How does a small antibody domain grip a surface that mixes greasy side chains with charged ones? The site in question, on a polymerase nucleotidyl transferase domain-containing protein from Rhodospirillales, sets tryptophans and leucines among acidic residues. A nanobody must cover the former without burying the latter unpartnered.

The target sequence is: MNHGLTPSHITIIADVLAPFALQIERVGLFGSRATGTQKPGSDIDLVLYGPLTEAMVDRLWTRFTESLLPVSVDVVAYALIQWPALQRHIDSTMLPLLSQQDLIRLGQKAA

The starting nanobody is: QVQLVESGGGLVQPGRSLRLSCAASGYISSNIRMAWYRQAPGKQRELVASIYSGSITKYADSVKGRFTISRDNGKNTVYLQMNSLKPEDTAVYYCNVAALDYWGQGTQVTVSS

Predicted starting complex, target first:
């Protein structure tokens, strides 16, 4: 399955997530990039696992909007999902992208 | 199963306005993106507008200044106000929540003199 993200894209994603690395247990893709149906301009749909708060997710949305990524990023915190249909969709399609160890390692390099 | 109900489409003359509505089943928190996409015959589906948390919006360049996405206080309904409609806005409009891979029948918008 090819999600179409380059190493540069993944580095930027990790840099944006780094301030919350200890609260993020793992990062997954969902949507078209998780199923391999993406186009070059497709959004990046991220699900974050771990004890994230709404304020952290709002800050991450802002940080992604301000990043150098050439496409929009959709950020969902799994623990905050209150809509069962979304939860089931993510459970059935999620493609692992980054572990917590990846975020810590890549965040230390960026620092 | 996801239920998204689009409404508000129709046949209108150029320069007129339409307001599309999308009602989602159940409660959807403000930290979930809602969006409008459109697909004209023979073209790829494209993002028209999206909204997160009532204030973080994105628009396709072709609709900036003419279309406005908004979301009600209940968080279950998103709107697309379409002003100064042009024939090139003719398409089926689809509502989407958090990039779910489900595309119903949508609502047809036709702009023709």
């Amino acid at each position: 399955m090819n999600h179409g993200l380059t190493p540069s894209h993944i580095t930027i994603i990790a840099d944006v997530l780094a301030p919350f690395a200890l609260q993020i247990e793992r990062v997954g893709l969902f949507g078209s990039r998780a199923t391999g149906t993406q186009k070059p301009g497709s959004d990046i749909d991220l699900v974050l696992y771990g004890p994230l708060t709404e304020a952290m997710v709002d800050r991450l949305w802002t940080r992604f909007t301000e990043s150098l990524l050439p496409v929009s990023v959709d950020v969902v915190a799994y623990a905050l999902i209150q809509w069962p249909a979304l939860q089931r969709h993510i459970d059935s399609t999620m493609l692992p992208l980054l572990s917590q160890q990846d975020l810590i390692r890549l965040g230390q390099k960026a620092a | 199963q996801v239920q998204l109900v689009e409404s508000g489409g129709g046949l209108v003359q150029p320069g007129r306005s339409l307001r599309l509505s999308c009602a989602a089943s159940g409660y959807i928190s403000s930290n979930i993106r809602m969006a409008w996409y459109r697909q004209a015959p023979g073209k790829q589906r494209e993002l028209v507008a999206s909204i997160y948390s009532g204030s973080i919006t994105k628009y396709a360049d072709s609709v900036k200044g003419r279309f406005t996405i908004s979301r009600d206080n209940g968080k279950n309904t998103v709107y697309l106000q379409m002003n100064s409609l042009k024939p090139e806005d003719t398409a089926v409009y689809y509502c989407n929540v958090a990039a779910l891979d489900y595309w119903g029948q949508g609502t047809q918008v036709t702009v023709s003199s």

All structures and outcomes here are computed, with a predicted interface score judging each design in place of an experiment. Numbering runs sequentially along each chain rather than by an antibody scheme. Mutations are always in the nanobody, and each design is built from and compared with the incumbent, the best so far.

## Two charges and an isomer

What does Y52->D + I56->L + L100->R do to the starting nanobody? The design ranks far lower. In the incumbent, Y52 of CDR2 hydrogen-bonds to target D58 and joins I56 against target W61, while L100 of CDR3 lies against target W83, L86 and H89. The variant has no reliable pose, but an aspartate could repel target D58, and arginine seems ill suited to a largely nonpolar patch.

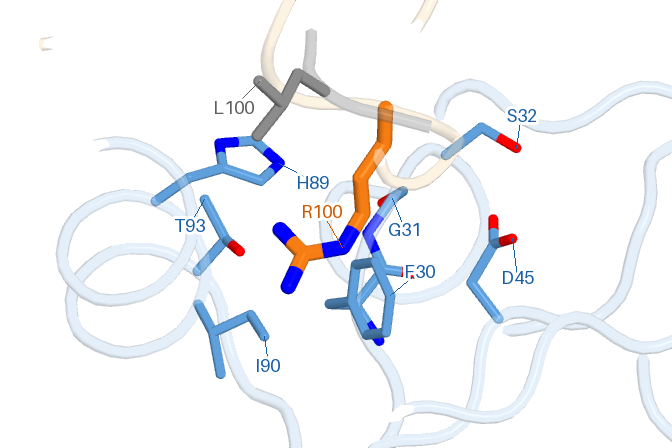
L100->R, overlaid on the earlier pose near target F30, D45 and H89, with the old side chain gray, the new one orange and target residues blue. In every panel, a dashed line is a polar contact in that particular model; the description keeps to bonds found in a majority of the models.

## Moving positive charge

How does S53->R + K58->L + L100->K fare? It underperforms badly in silico. S53 only grazes target D58, but K58 donates a hydrogen bond to target S72, which leucine's side chain cannot do. Position 100 again trades hydrocarbon for charge. The model cannot place this variant confidently, so either loss might matter.

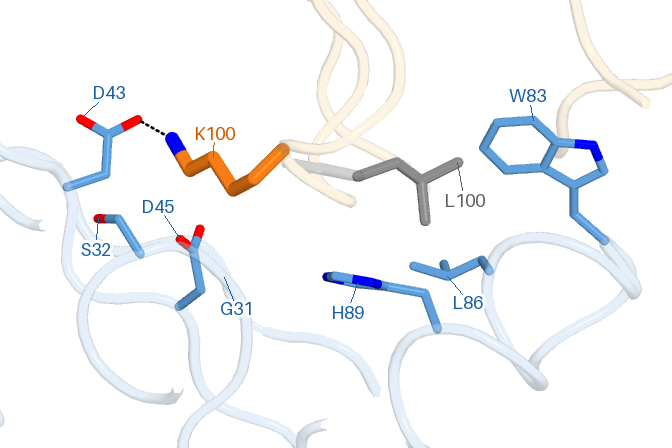
L100->K beside target W83, L86 and H89.

## A pair of leucines

Is I28->L + Y52->L an improvement? No, it ranks worse, and its placement is uncertain. In the incumbent, I28 of CDR1 rests on target W83, and leucine changes its branching. At position 52, leucine has neither a ring to lay against target W61 nor a hydroxyl for target D58, so hydrophobicity alone may be insufficient.

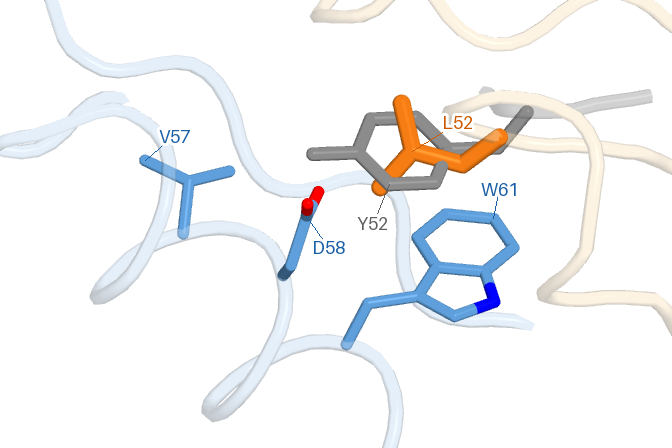
Y52->L beside target V57, D58 and W61.

## Charges across the loops

What follows from I32->D + Y52->K + D101->S? The design falls far behind in the prediction. I32 normally sits against target V76 and L86, where a carboxylate would lose water without gaining a partner. D101 only brushes target H89. Lysine could in principle pair with target D58, but no dependable pose shows this.

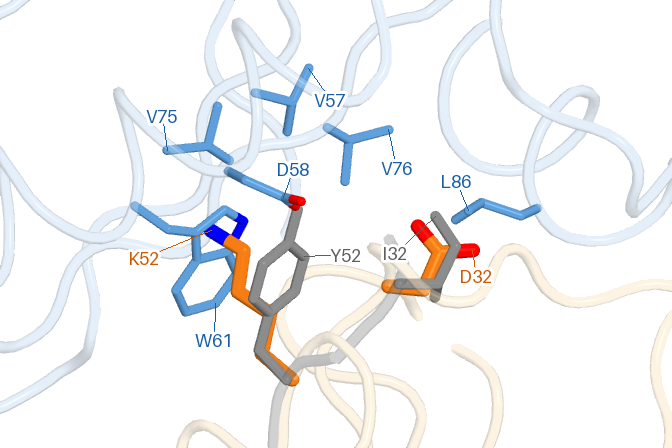
Y52->K and I32->D, overlaid on the earlier pose near target D58, W61, V76 and L86.

## Lysine with threonine

And Y52->K + A99->T? This too is far inferior by the score. A99 lies at the fringe of target G31, D45, D74 and H89, so it has little contact to lose. That makes the missing tyrosine the likelier cause, although an unresolved pose cannot clear threonine.

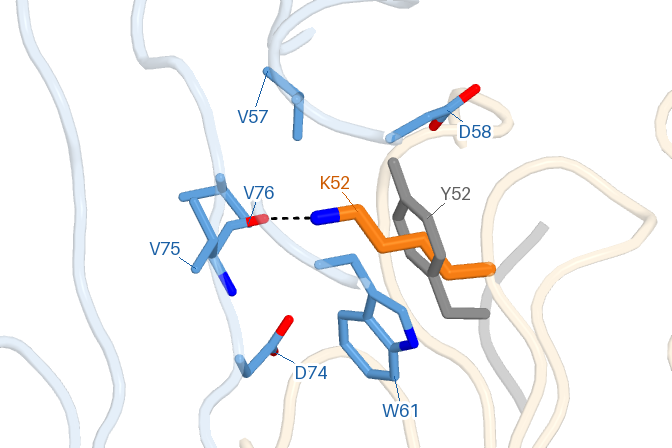
Y52->K near target V57, D58 and W61.

## Removing two basic residues

Where does R33->M + K58->N + A98->I rank? Far below the incumbent, with no trustworthy pose. R33 of CDR1 forms salt bridges with target D43 and D74 and leans on target W61. Methionine is similarly long but neutral, so it cannot replace those ion pairs. K58's bond to target S72 and A98's fit against target L86 are also at risk.

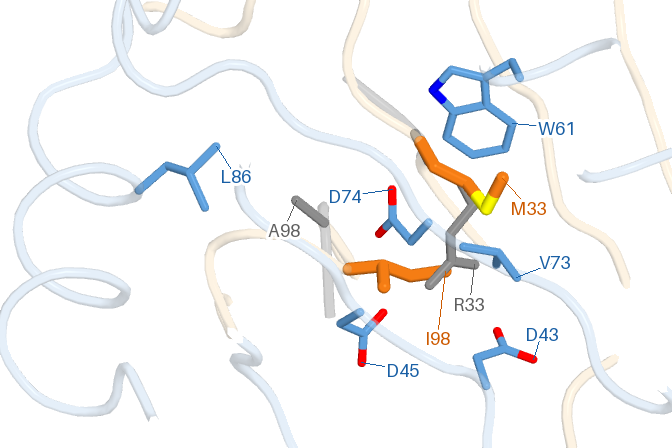
R33->M and A98->I, overlaid on the earlier pose near target D43, W61, D74 and L86.

## Aromatics in CDR1

What about S29->W + R33->Y? The pair ranks much worse. S29 makes only a glancing contact with target Q82, and tryptophan needs far more room. Tyrosine could cover target W61 but brings no charge for the nearby aspartates. Both explanations are inferences, since the docking is uncertain.

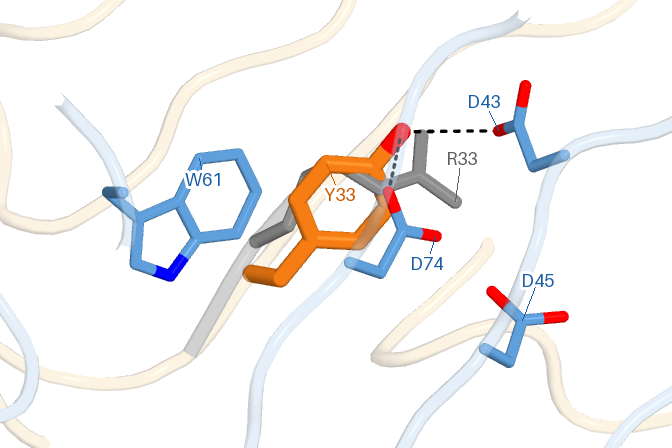
R33->Y among target D43, D45, W61 and D74.

## Two hydroxyls removed

Does Y27->F + S29->I help? It underperforms by a wide margin. Y27 rests against target Q82, with S29 at that residue's edge. Both replacements remove a hydroxyl beside a polar amide, but neither original side chain has an identified hydrogen bond, and no firm pose emerges. The contacts do not explain so large a drop.

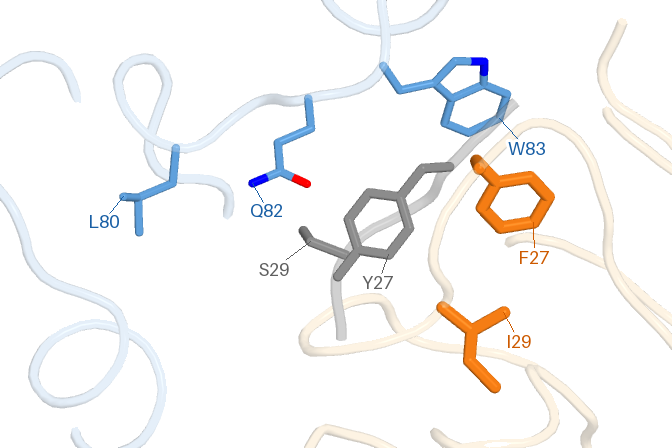
Y27->F and S29->I near target L80, Q82 and W83.

## Three uncharged replacements

How does I32->L + Y52->Q + S53->G compare? It comes out behind, without a settled pose. Leucine reshapes the side chain facing target V76 and L86, and glycine may loosen CDR2. Glutamine can still donate a hydrogen bond, but offers target W61 less surface than tyrosine does.

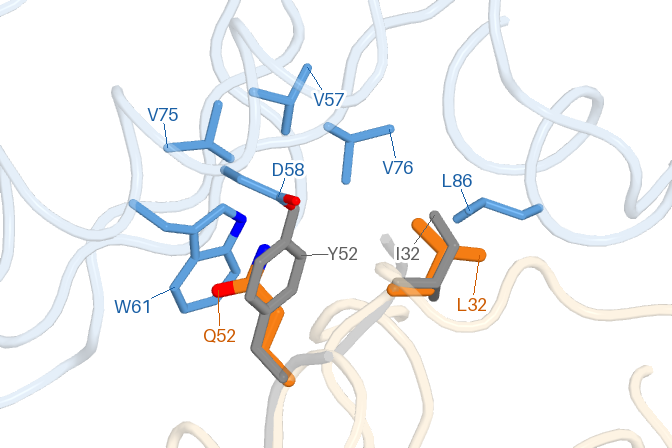
Y52->Q and I32->L, overlaid on the earlier pose near target D58, W61, V76 and L86.

## Polar changes in CDR1

What is the effect of S29->K + N31->S? The design is inferior by the score. Both original residues are marginal, with S29 near target Q82 and N31 skimming target E54, V75 and L80. Serine shortens an already weak reach, but with no credible pose the cause remains open.

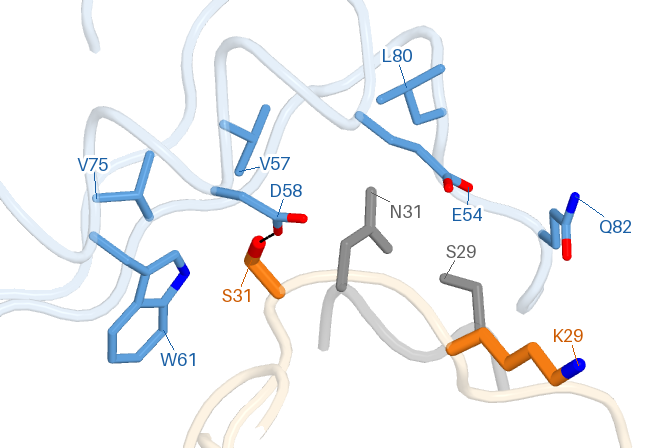
N31->S and S29->K near target E54, V75, L80 and Q82.

## Lysine with proline

How is Y52->K + L100->P judged? It ranks far lower and cannot be positioned reliably. The mutations alter two separate patches, around target W61 and target W83. Proline has less reach than leucine and constrains the backbone, so CDR3 may change shape as well as lose contact.

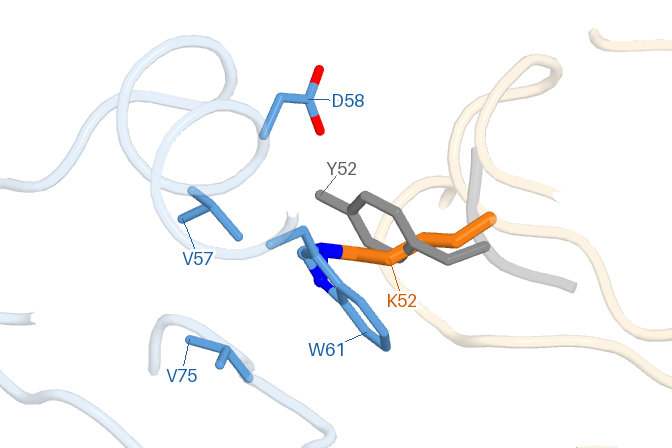
Y52->K beside target D58, W61 and V75.

## Changes in CDR2 and CDR3

Does I56->Y + L100->K + D101->G come out ahead? No, it trails the incumbent. Tyrosine puts more bulk where I56 meets target W61, lysine replaces the leucine against target W83 and L86, and glycine makes CDR3 more flexible. The pose is too uncertain to separate these effects.

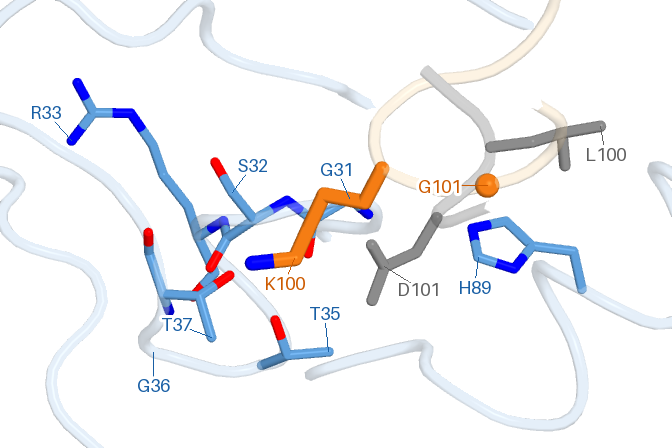
L100->K and D101->G, overlaid on the earlier pose near target G31, S32 and H89.

## One change in each loop

What comes of Y27->D + S53->H + L100->V? The design ranks worse, again without a firm placement. Aspartate removes the ring against target Q82, and histidine adds bulk near target D58. Valine stays nonpolar but may be too short to span target W83, L86 and H89.

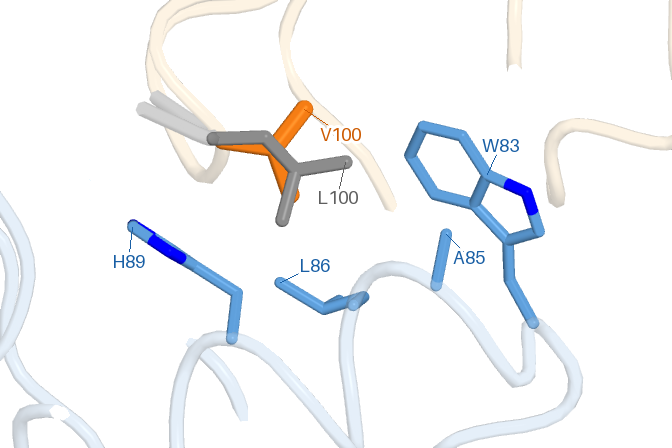
L100->V beside target W83, A85, L86 and H89.

## Leucine and isoleucine

What happens with N31->L + A99->I? The design outperforms the incumbent in silico and replaces it. Two marginal positions now engage: L31 lies against target E54 and L80, while I99 meets target F30 and L86 and forms a backbone hydrogen bond to target H89.

Elsewhere, I32 and Y102 gain contact with target W83, and L100 with target A85. S25 loses its backbone bond to target W83, and A98 leaves target L86. Filling spare room with hydrocarbon plausibly explains the gain, though neither mutation can be credited alone.

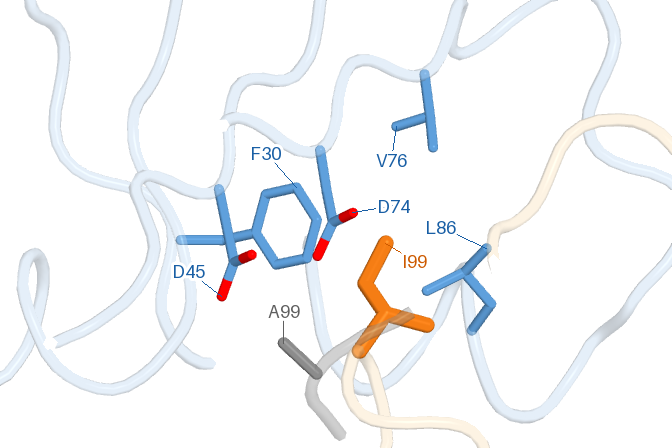
A99->I among target F30, D45, D74, V76 and L86.

## Three hydrophobic side chains

How does L31->M + S55->L + I56->V measure up? It ranks higher and becomes the incumbent. M31 keeps contact with target E54 and exchanges target L80 for V57, perhaps because its unbranched chain adapts more easily to that helix. The smaller V56 still reaches target W61. Position 55 has no lasting contact before or after, and the share of each mutation is unknown.

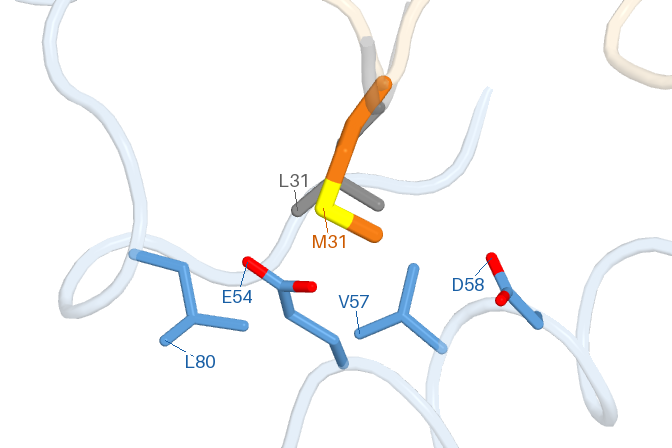
L31->M near target E54, V57, D58 and L80.

## Shifting a glycine

What does G54->E + A98->G bring? It comes out ahead in the prediction, and both mutations are kept. Position 54 makes no persistent contact as either residue, while position 98 gives up a faint touch on target D43. The contacts do not account for the gain, though a change in loop conformation is possible.

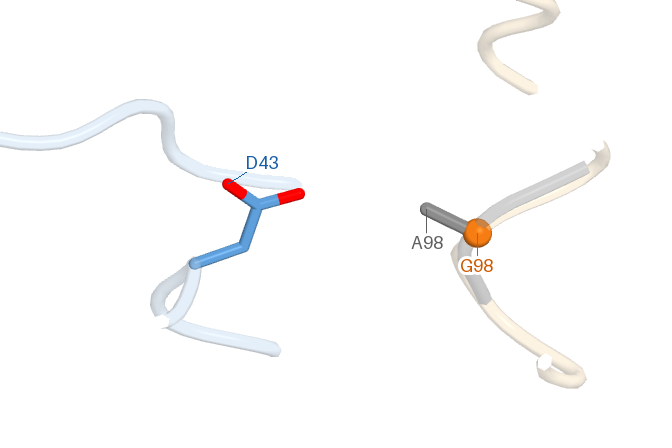
A98->G near target D43.

## Two rings and a leucine

Where does S29->F + R33->L + I99->Y land? Far behind the incumbent, with no convincing pose. R33 by now contacts target W61, hydrogen-bonds to the backbone of target V73 and pairs with target D74. Leucine can make neither polar interaction. The new rings may also crowd the interface, where I99 meets target F30 and L86 and S29 grazes target W83.

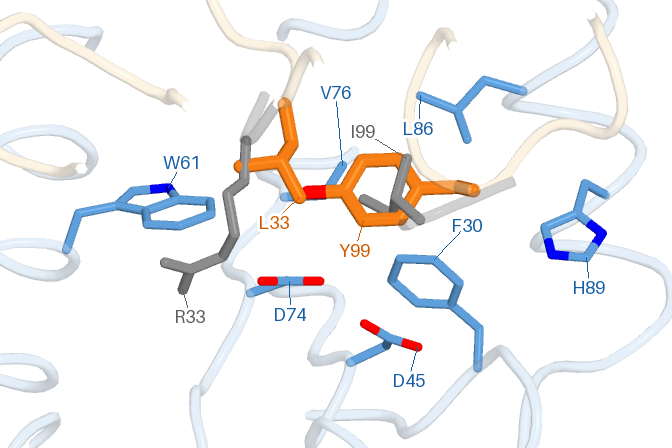
I99->Y and R33->L near target F30, W61, D74 and L86.

## Shorter side chains in CDR1

How does Y27->T + R33->A perform? It is far inferior by the score. Y27 lies against target Q82 and W83, with a backbone hydrogen bond to the latter, whereas T27 merely brushes target W83. A33 still touches target W61 but loses the links to target V73 and D74. Framework V2 gains contact with target W83, apparently too little to offset these losses.

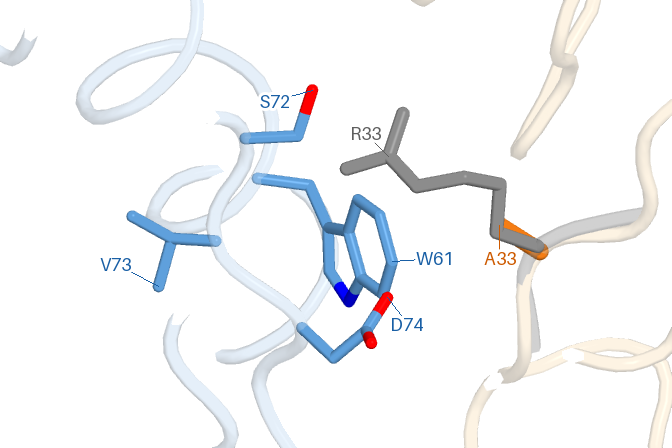
R33->A near target W61, S72, V73 and D74.

## Relocating a tyrosine

What results from I28->Y + Y52->Q + V97->I? The design ranks much lower. Y28 keeps contact with target W83, and I97 and V2 gain it. Q52 stays on target W61, joined by M31 and S53, but abandons target D58 and hydrogen-bonds to the backbone of target V73. R33 loses its own contacts with target V73 and W61. Glutamine may be displacing the arginine, a reminder that added contacts need not improve a prediction.

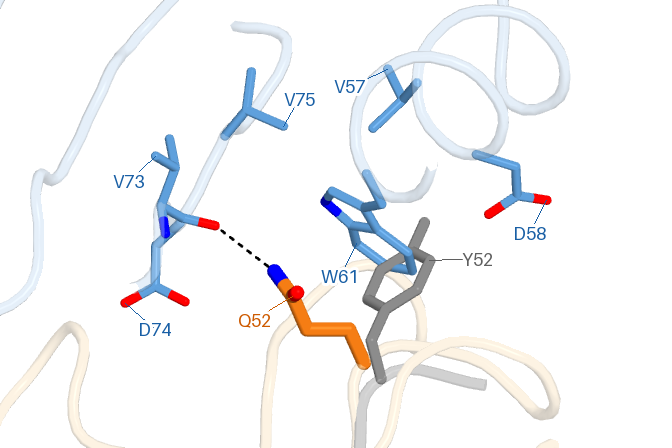
Y52->Q near target D58, W61, V73 and D74.

## What the predictions favor

The best design is the one produced by G54->E + A98->G, which also carries M31, L55, V56 and I99. It ranks far higher than the start, and its predicted interface is moderately confident.

Its sequence is: QVQLVESGGGLVQPGRSLRLSCAASGYISSMIRMAWYRQAPGKQRELVASIYSELVTKYADSVKGRFTISRDNGKNTVYLQMNSLKPEDTAVYYCNVGILDYWGQGTQVTVSS

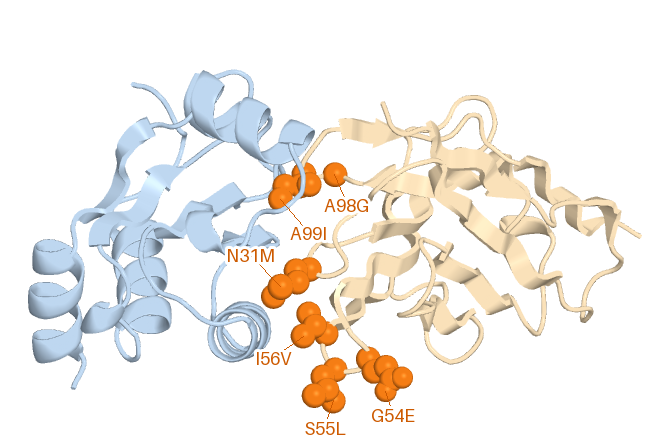
The final complex, with the target pale blue, the nanobody pale orange and side chains that differ from the start as orange spheres.

The predictions favor nonpolar cover around target W83, supplied by nanobody Y27, I28, I32, L100 and Y102. They also favor medium-sized hydrophobic side chains at position 99, against target F30 and L86, and at position 31, against target E54 and V57.

Around target W61, the preferred residues combine packing with polar chemistry. Nanobody R33 covers the tryptophan while engaging target V73 and D74, and Y52 covers it while hydrogen-bonding to target D58. A small aliphatic residue at position 56 completes the patch.

The predictions argue against replacing nanobody R33 or Y52, putting charge at position 32 or 100, shortening L100, or enlarging S29. Every such design changes other positions too, so these cautions rest on patterns across designs rather than on isolated effects.